Q: A lone tyrosine stands among the aliphatic and charged residues of this site on an ASCH domain-containing protein from Rothia nasimurium. The binder is a nanobody, and both chains are numbered sequentially, without antibody conventions.

Target: MKALLNGQKTATSSLYRHYVESGEDLPGVGQTELVIDSAGQPVCLLETTRVELVEAHDVTDEFVRAEGEGFDSWDEWWRAHRDFWSQGDEGMPVTPKDLVVCQWVKLVAP

Starting nanobody: EVQLVESGGGLVQAGGSLRLSCAASGSIPSKNVMGWYRQAPGKQRVVVASIKGDDSPNYSNSVKGRFTISRDNAKNTVYLQMNSLKPEDTAVYYCWLFERVLPQYWGQGTQVTVSS

How do they meet?

A: That tyrosine, Y16, lies on a target helix with V20 and E21, facing the binder's CDR2 and framework. CDR3 runs along the target strand from V51 to E55. Every structure here is modelled, and each effect comes from comparing predicted interfaces, with nothing measured.

Q: Binder S50, in CDR2, rests against target Y16. What does the replacement S50Y do?

A: It is predicted to be strongly deleterious. No reliable pose emerges, probably because a second ring cannot fit beside Y16.

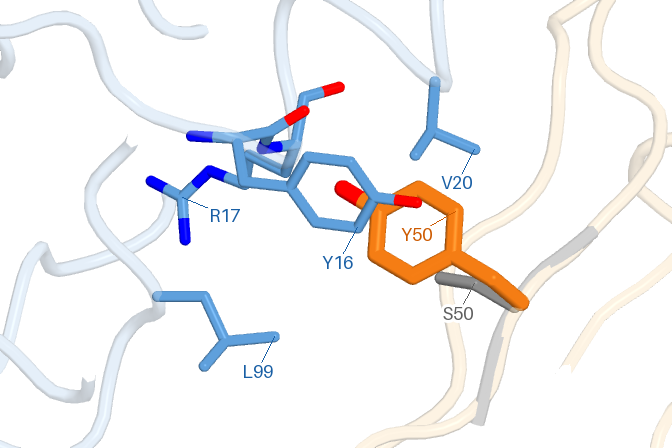
S50Y overlaid on the earlier pose near Y16, R17, V20 and L99, with the old side chain gray, the new one orange and target residues blue. Only one of the repeated predictions is pictured each time, with dashes for its possible hydrogen bonds; the description keeps to bonds found in a majority of the models.

Q: And S50A, at the same contact with Y16?

A: The prediction is neutral. Alanine still leans on the ring, suggesting that the hydroxyl is dispensable here. The working design keeps serine.

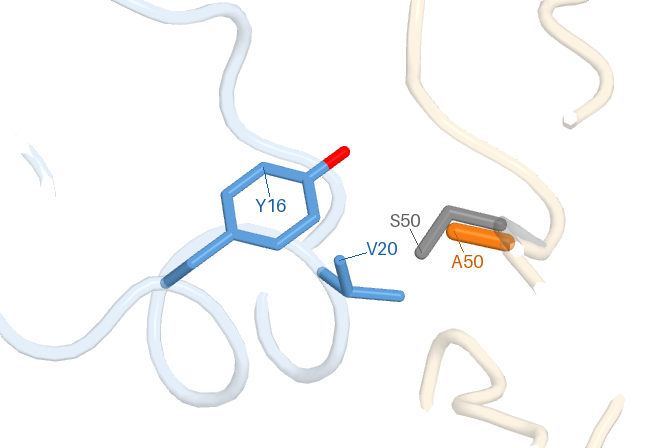
S50A beside target Y16 and V20.

Q: K31, in CDR1, forms a salt bridge with target D58. What about K31R?

A: This is also predicted to be neutral and is not kept. Arginine makes the same bridge, so either positive side chain seems to serve.

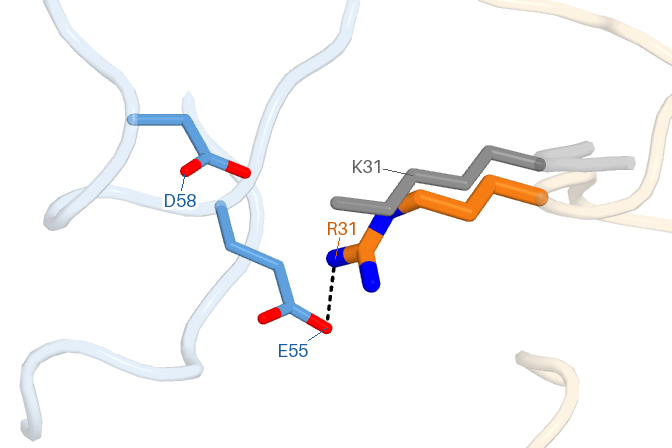
K31R with target E55 and D58.

Q: CDR3's L102 lies against target V51. How does L102V fare?

A: It comes out neutral in the prediction, and leucine stays. The shorter valine has no lasting contact with the target, which implies that this packing contributes little.

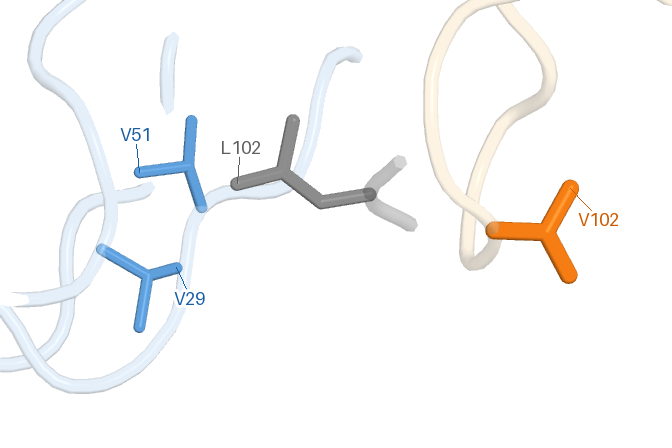
L102V near target V29 and V51.

Q: One variant combines K52R, F98W and R100L. In CDR2, K52 pairs with target E55, hydrogen-bonds to the K97 backbone and touches L99. In CDR3, F98 packs against target L53, while R100 pairs with E52, touches V54 and bonds backbone to backbone with L53. What happens?

A: Together they are predicted to be deleterious. The pose becomes uncertain, and this variant cannot show which replacement is responsible.

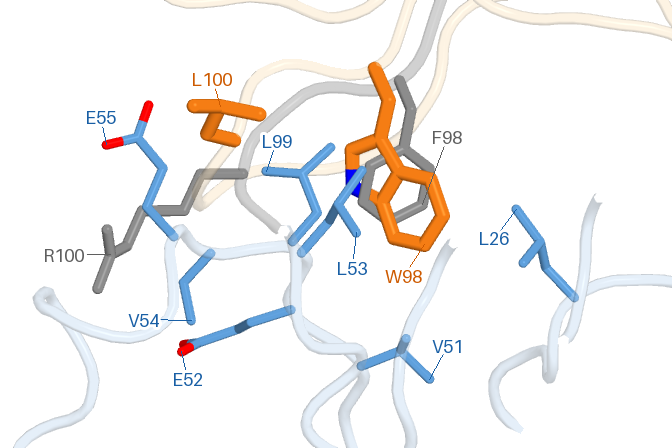
R100L and F98W along target V51 to E55, with L26 and L99.

Q: Y59, in CDR2, only grazes target V20 and E21. What of Y59G?

A: A strongly deleterious effect is predicted, with no dependable pose. Such light contacts don't explain it. The tyrosine may support the nanobody's own fold, which a flexible glycine could loosen.

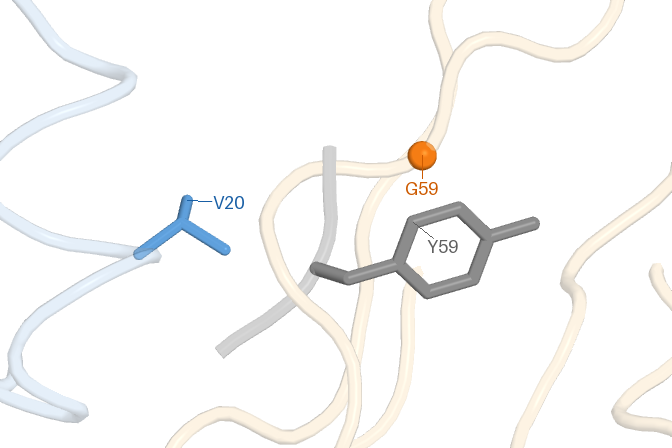
Y59G overlaid on the earlier pose near target V20.

Q: What does S50G do where the serine meets target Y16?

A: It is predicted to be deleterious. Glycine hardly reaches the ring. Since alanine is tolerated, the position seems to need at least a beta carbon to fill the gap.

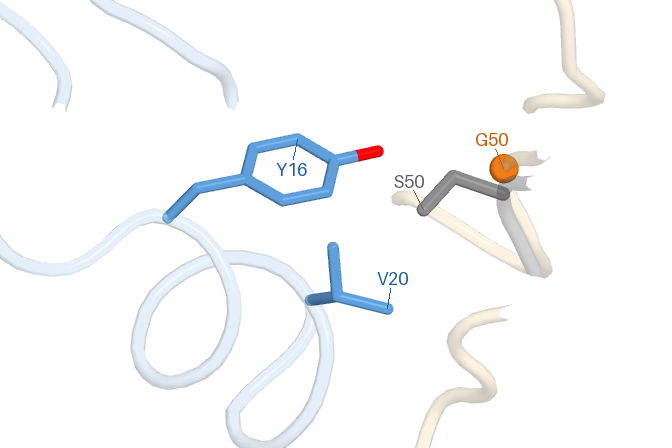
S50G beside target Y16 and V20.

Q: R100 engages target E52, L53 and V54. How about R100F?

A: The predicted effect is strongly deleterious, and the binder finds no convincing placement. Phenylalanine cannot pair with E52, and its rigid ring may fit poorly along the strand.

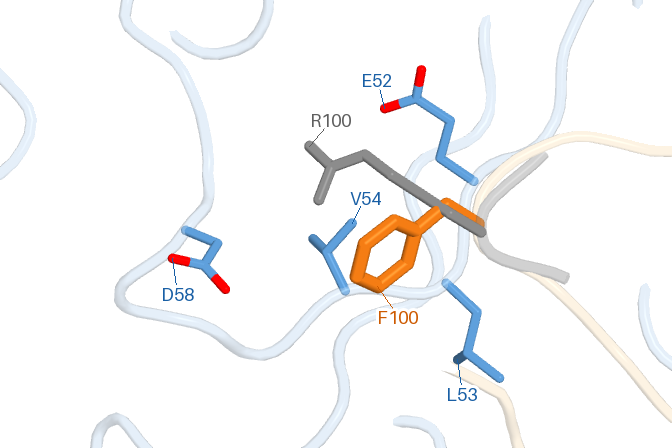
R100F with target E52, L53, V54 and D58.

Q: L102D puts a charge where leucine meets target V51. With what result?

A: It is predicted to be neutral. Aspartate just brushes target V29 and V51, consistent with a tolerant position at the rim. The working design is still the starting sequence.

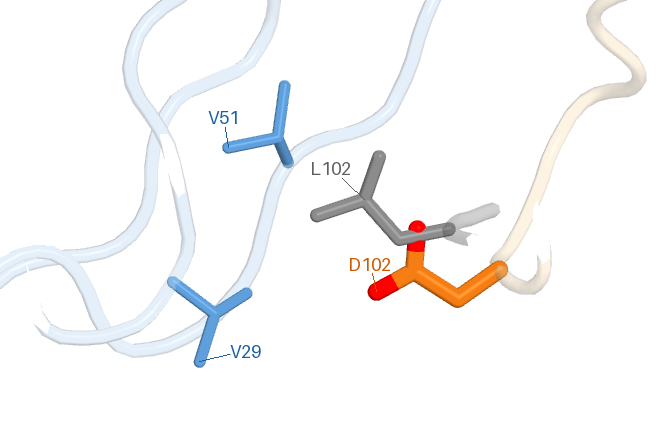
L102D near target V29 and V51.

Q: V33, in CDR1, sits against target L53. What follows from V33A?

A: The variant is predicted to be strongly deleterious and lacks a trustworthy pose. Removing two methyl groups probably leaves a hollow in the hydrophobic packing around L53.

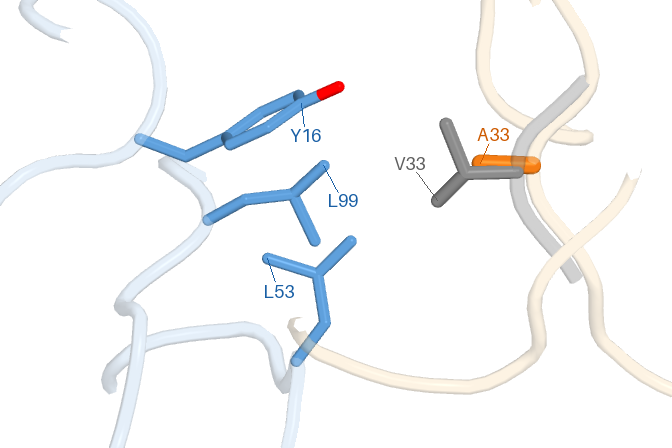
V33A overlaid on the earlier pose near target Y16, L53 and L99.

Q: Binder G53, in CDR2, has no persistent target contact. What does G53D do?

A: It is predicted to be beneficial and enters the working design. Aspartate makes no persistent contact either, and binder L102 leaves target V51, so the contacts don't explain the gain. Replacing glycine may steady the loop.

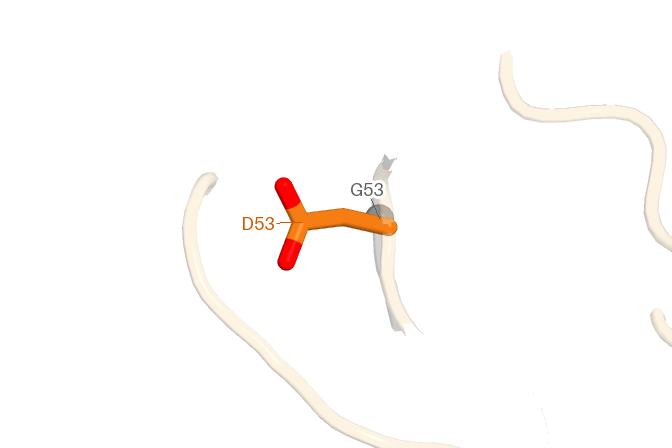
G53D, with no target residue close enough to draw.

Q: On that background, what about F98W alone, where phenylalanine meets target L53?

A: The prediction is neutral, so phenylalanine stays. Tryptophan spreads across target L26, V51, E52 and L53, but wider contact brings no evident advantage in this setting.

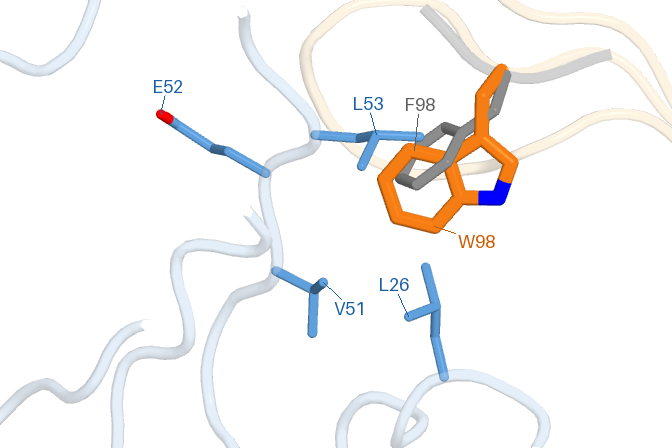
F98W with target L26, V51, E52 and L53.

Q: And R100L alone, replacing the arginine that holds target E52, L53 and V54?

A: This is predicted to be strongly deleterious, leaving the pose unresolved. Like phenylalanine, leucine cannot make the E52 salt bridge, which this arrangement of CDR3 may depend on.

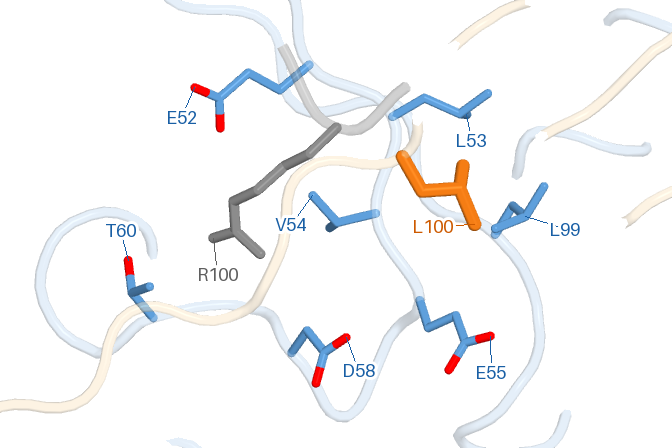
R100L near target E52 to E55, D58, T60 and L99.

Q: Binder V101, in CDR3, packs against target E52. How does V101G do?

A: A deleterious effect is predicted. Glycine only skims target V51 and E52. Lost packing and a floppier loop are both plausible causes.

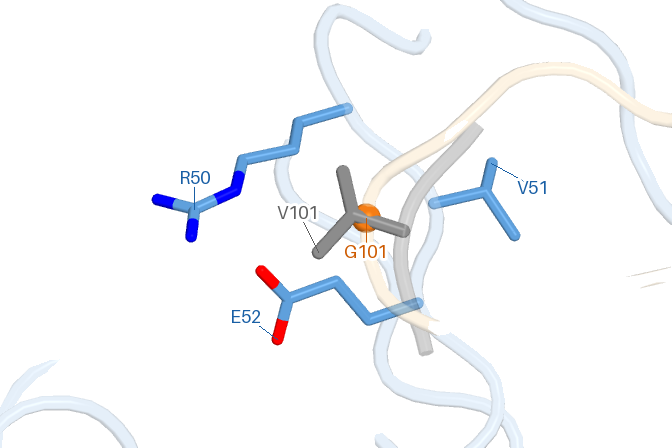
V101G near target R50, V51 and E52.

Q: What about R100K, V101I and L102W together? R100 holds target E52, L53 and V54, binder V101 touches E52, and L102 now rests on target V29.

A: The combination is predicted to be deleterious. K100 keeps the L53 backbone bond and V54 contact but loses the E52 bridge. I101 scarcely meets E52, W102 scarcely meets V51, and binder N58 leaves target R17. The missing bridge may matter, but no replacement is isolated.

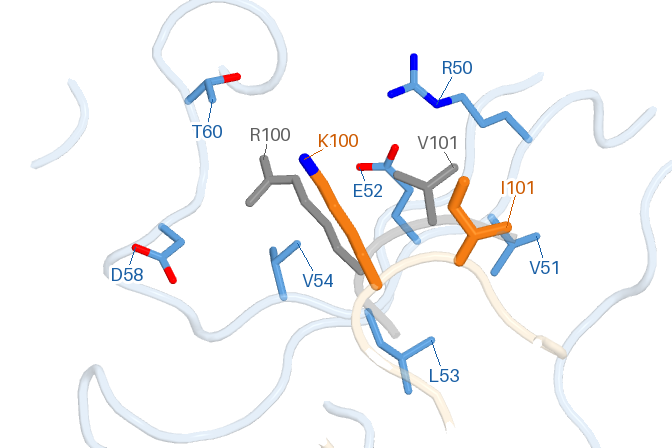
R100K and V101I near target R50 to V54, D58 and T60.

Q: Another variant joins K52R, R100L and L102G. K52 contacts target E55, K97 and L99, R100 holds E52, L53 and V54, and L102 touches V29. How does it fare?

A: It is predicted to be beneficial, and all three join the working design. R52 preserves the lysine's contacts and also packs against E55. L100 lies on target E55 and L99, while G102 makes no lasting contact. The backbone bond to target L53 passes to binder V101, which leaves E52, and binder K64 loses its bridge to target E21.

CDR3 appears to shift along the strand, giving leucine a different seat, perhaps helped by glycine's flexibility. R100L is deleterious alone on the same background, so the benefit seems to depend on its companions, whose separate roles are unknown.

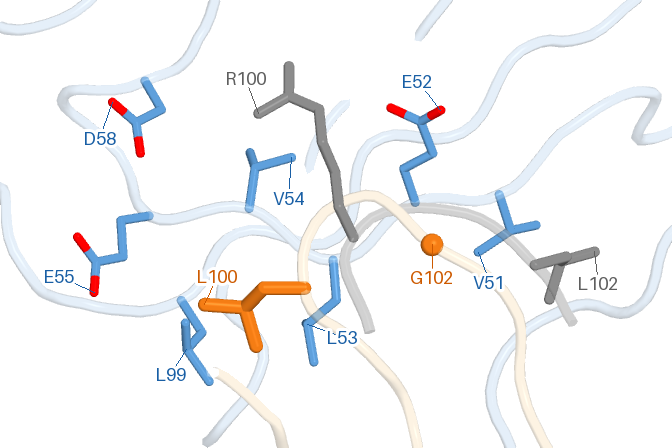
R100L and L102G near target V51 to E55, D58 and L99.

Q: F98 now touches target L26, E52 and L53. What does F98W do here?

A: Here the prediction is beneficial, and tryptophan is carried forward. It keeps those contacts and adds target V51 and V101. In the framework, V46 takes over from V47 against target G23, while V47's backbone bond to G23 and R45's bridge to target D25 disappear. Given the earlier neutral result, the rearranged CDR3 may let the larger ring settle further into this hydrophobic patch.

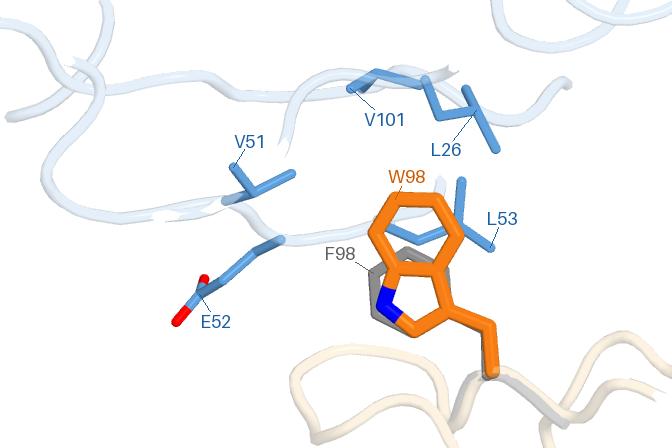
F98W with target L26, V51, E52, L53 and V101.

Q: S50 now hydrogen-bonds to target Y16. What about S50T?

A: It is predicted to be deleterious, so serine remains. Threonine packs against target Y16 and V20 without that hydrogen bond. Binder V47 replaces V46 at target G23, and W98 loses target V101. The extra methyl probably crowds a tight space and nudges the binder aside.

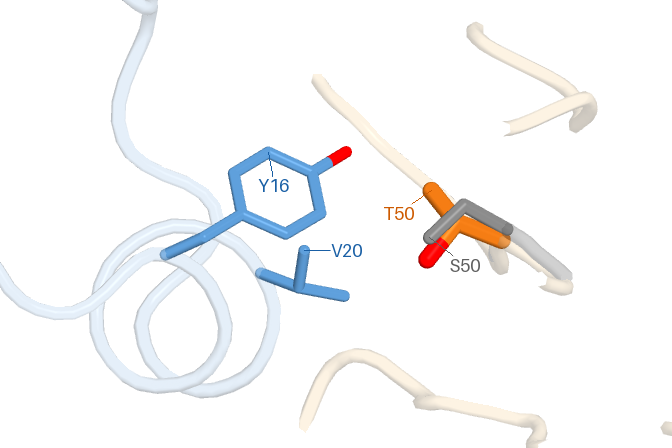
S50T beside target Y16 and V20.

Q: Which design is best overall?

A: The one carrying K52R, G53D, F98W, R100L and L102G. It is predicted to be much better than the start, though its modelled interface is only moderately confident.

Final nanobody: EVQLVESGGGLVQAGGSLRLSCAASGSIPSKNVMGWYRQAPGKQRVVVASIRDDDSPNYSNSVKGRFTISRDNAKNTVYLQMNSLKPEDTAVYYCWLWELVGPQYWGQGTQVTVSS

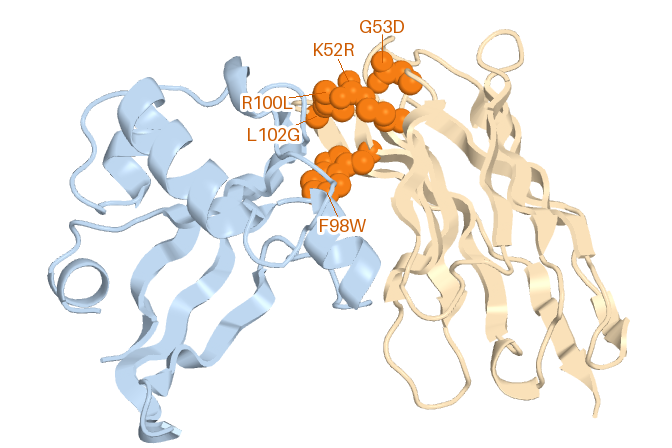
The final complex, with the target pale blue, the binder pale orange and side chains that differ from the start as orange spheres.

Q: What does this target want from a binder?

A: The predictions favor hydrophobic cover around target L53, supplied by binder V33, W98 and L100, with W98 also reaching target L26 and V101. A backbone hydrogen bond to L53 persists through the CDR3 rearrangement. Beside target Y16, they favor a small side chain at binder position 50, serine or, in the starting design, alanine.

Complementary charges surround this core in the final model: binder K31 and R52 pair with target E55, and binder D54 with target K97. Binder N58 and V47 rest on target V20, and N61 bonds to E21. Aspartate is favored over glycine at binder position 53, despite making no steady contact.

Position 100 depends on context. The predictions favor arginine pairing with target E52 in the original loop, and leucine only alongside R52 and G102. Position 102 otherwise tolerates valine or aspartate. They disfavor tyrosine or threonine at 50, shrinking V33, removing the charge at 100 in isolation, and glycine at binder positions 50, 59 or 101.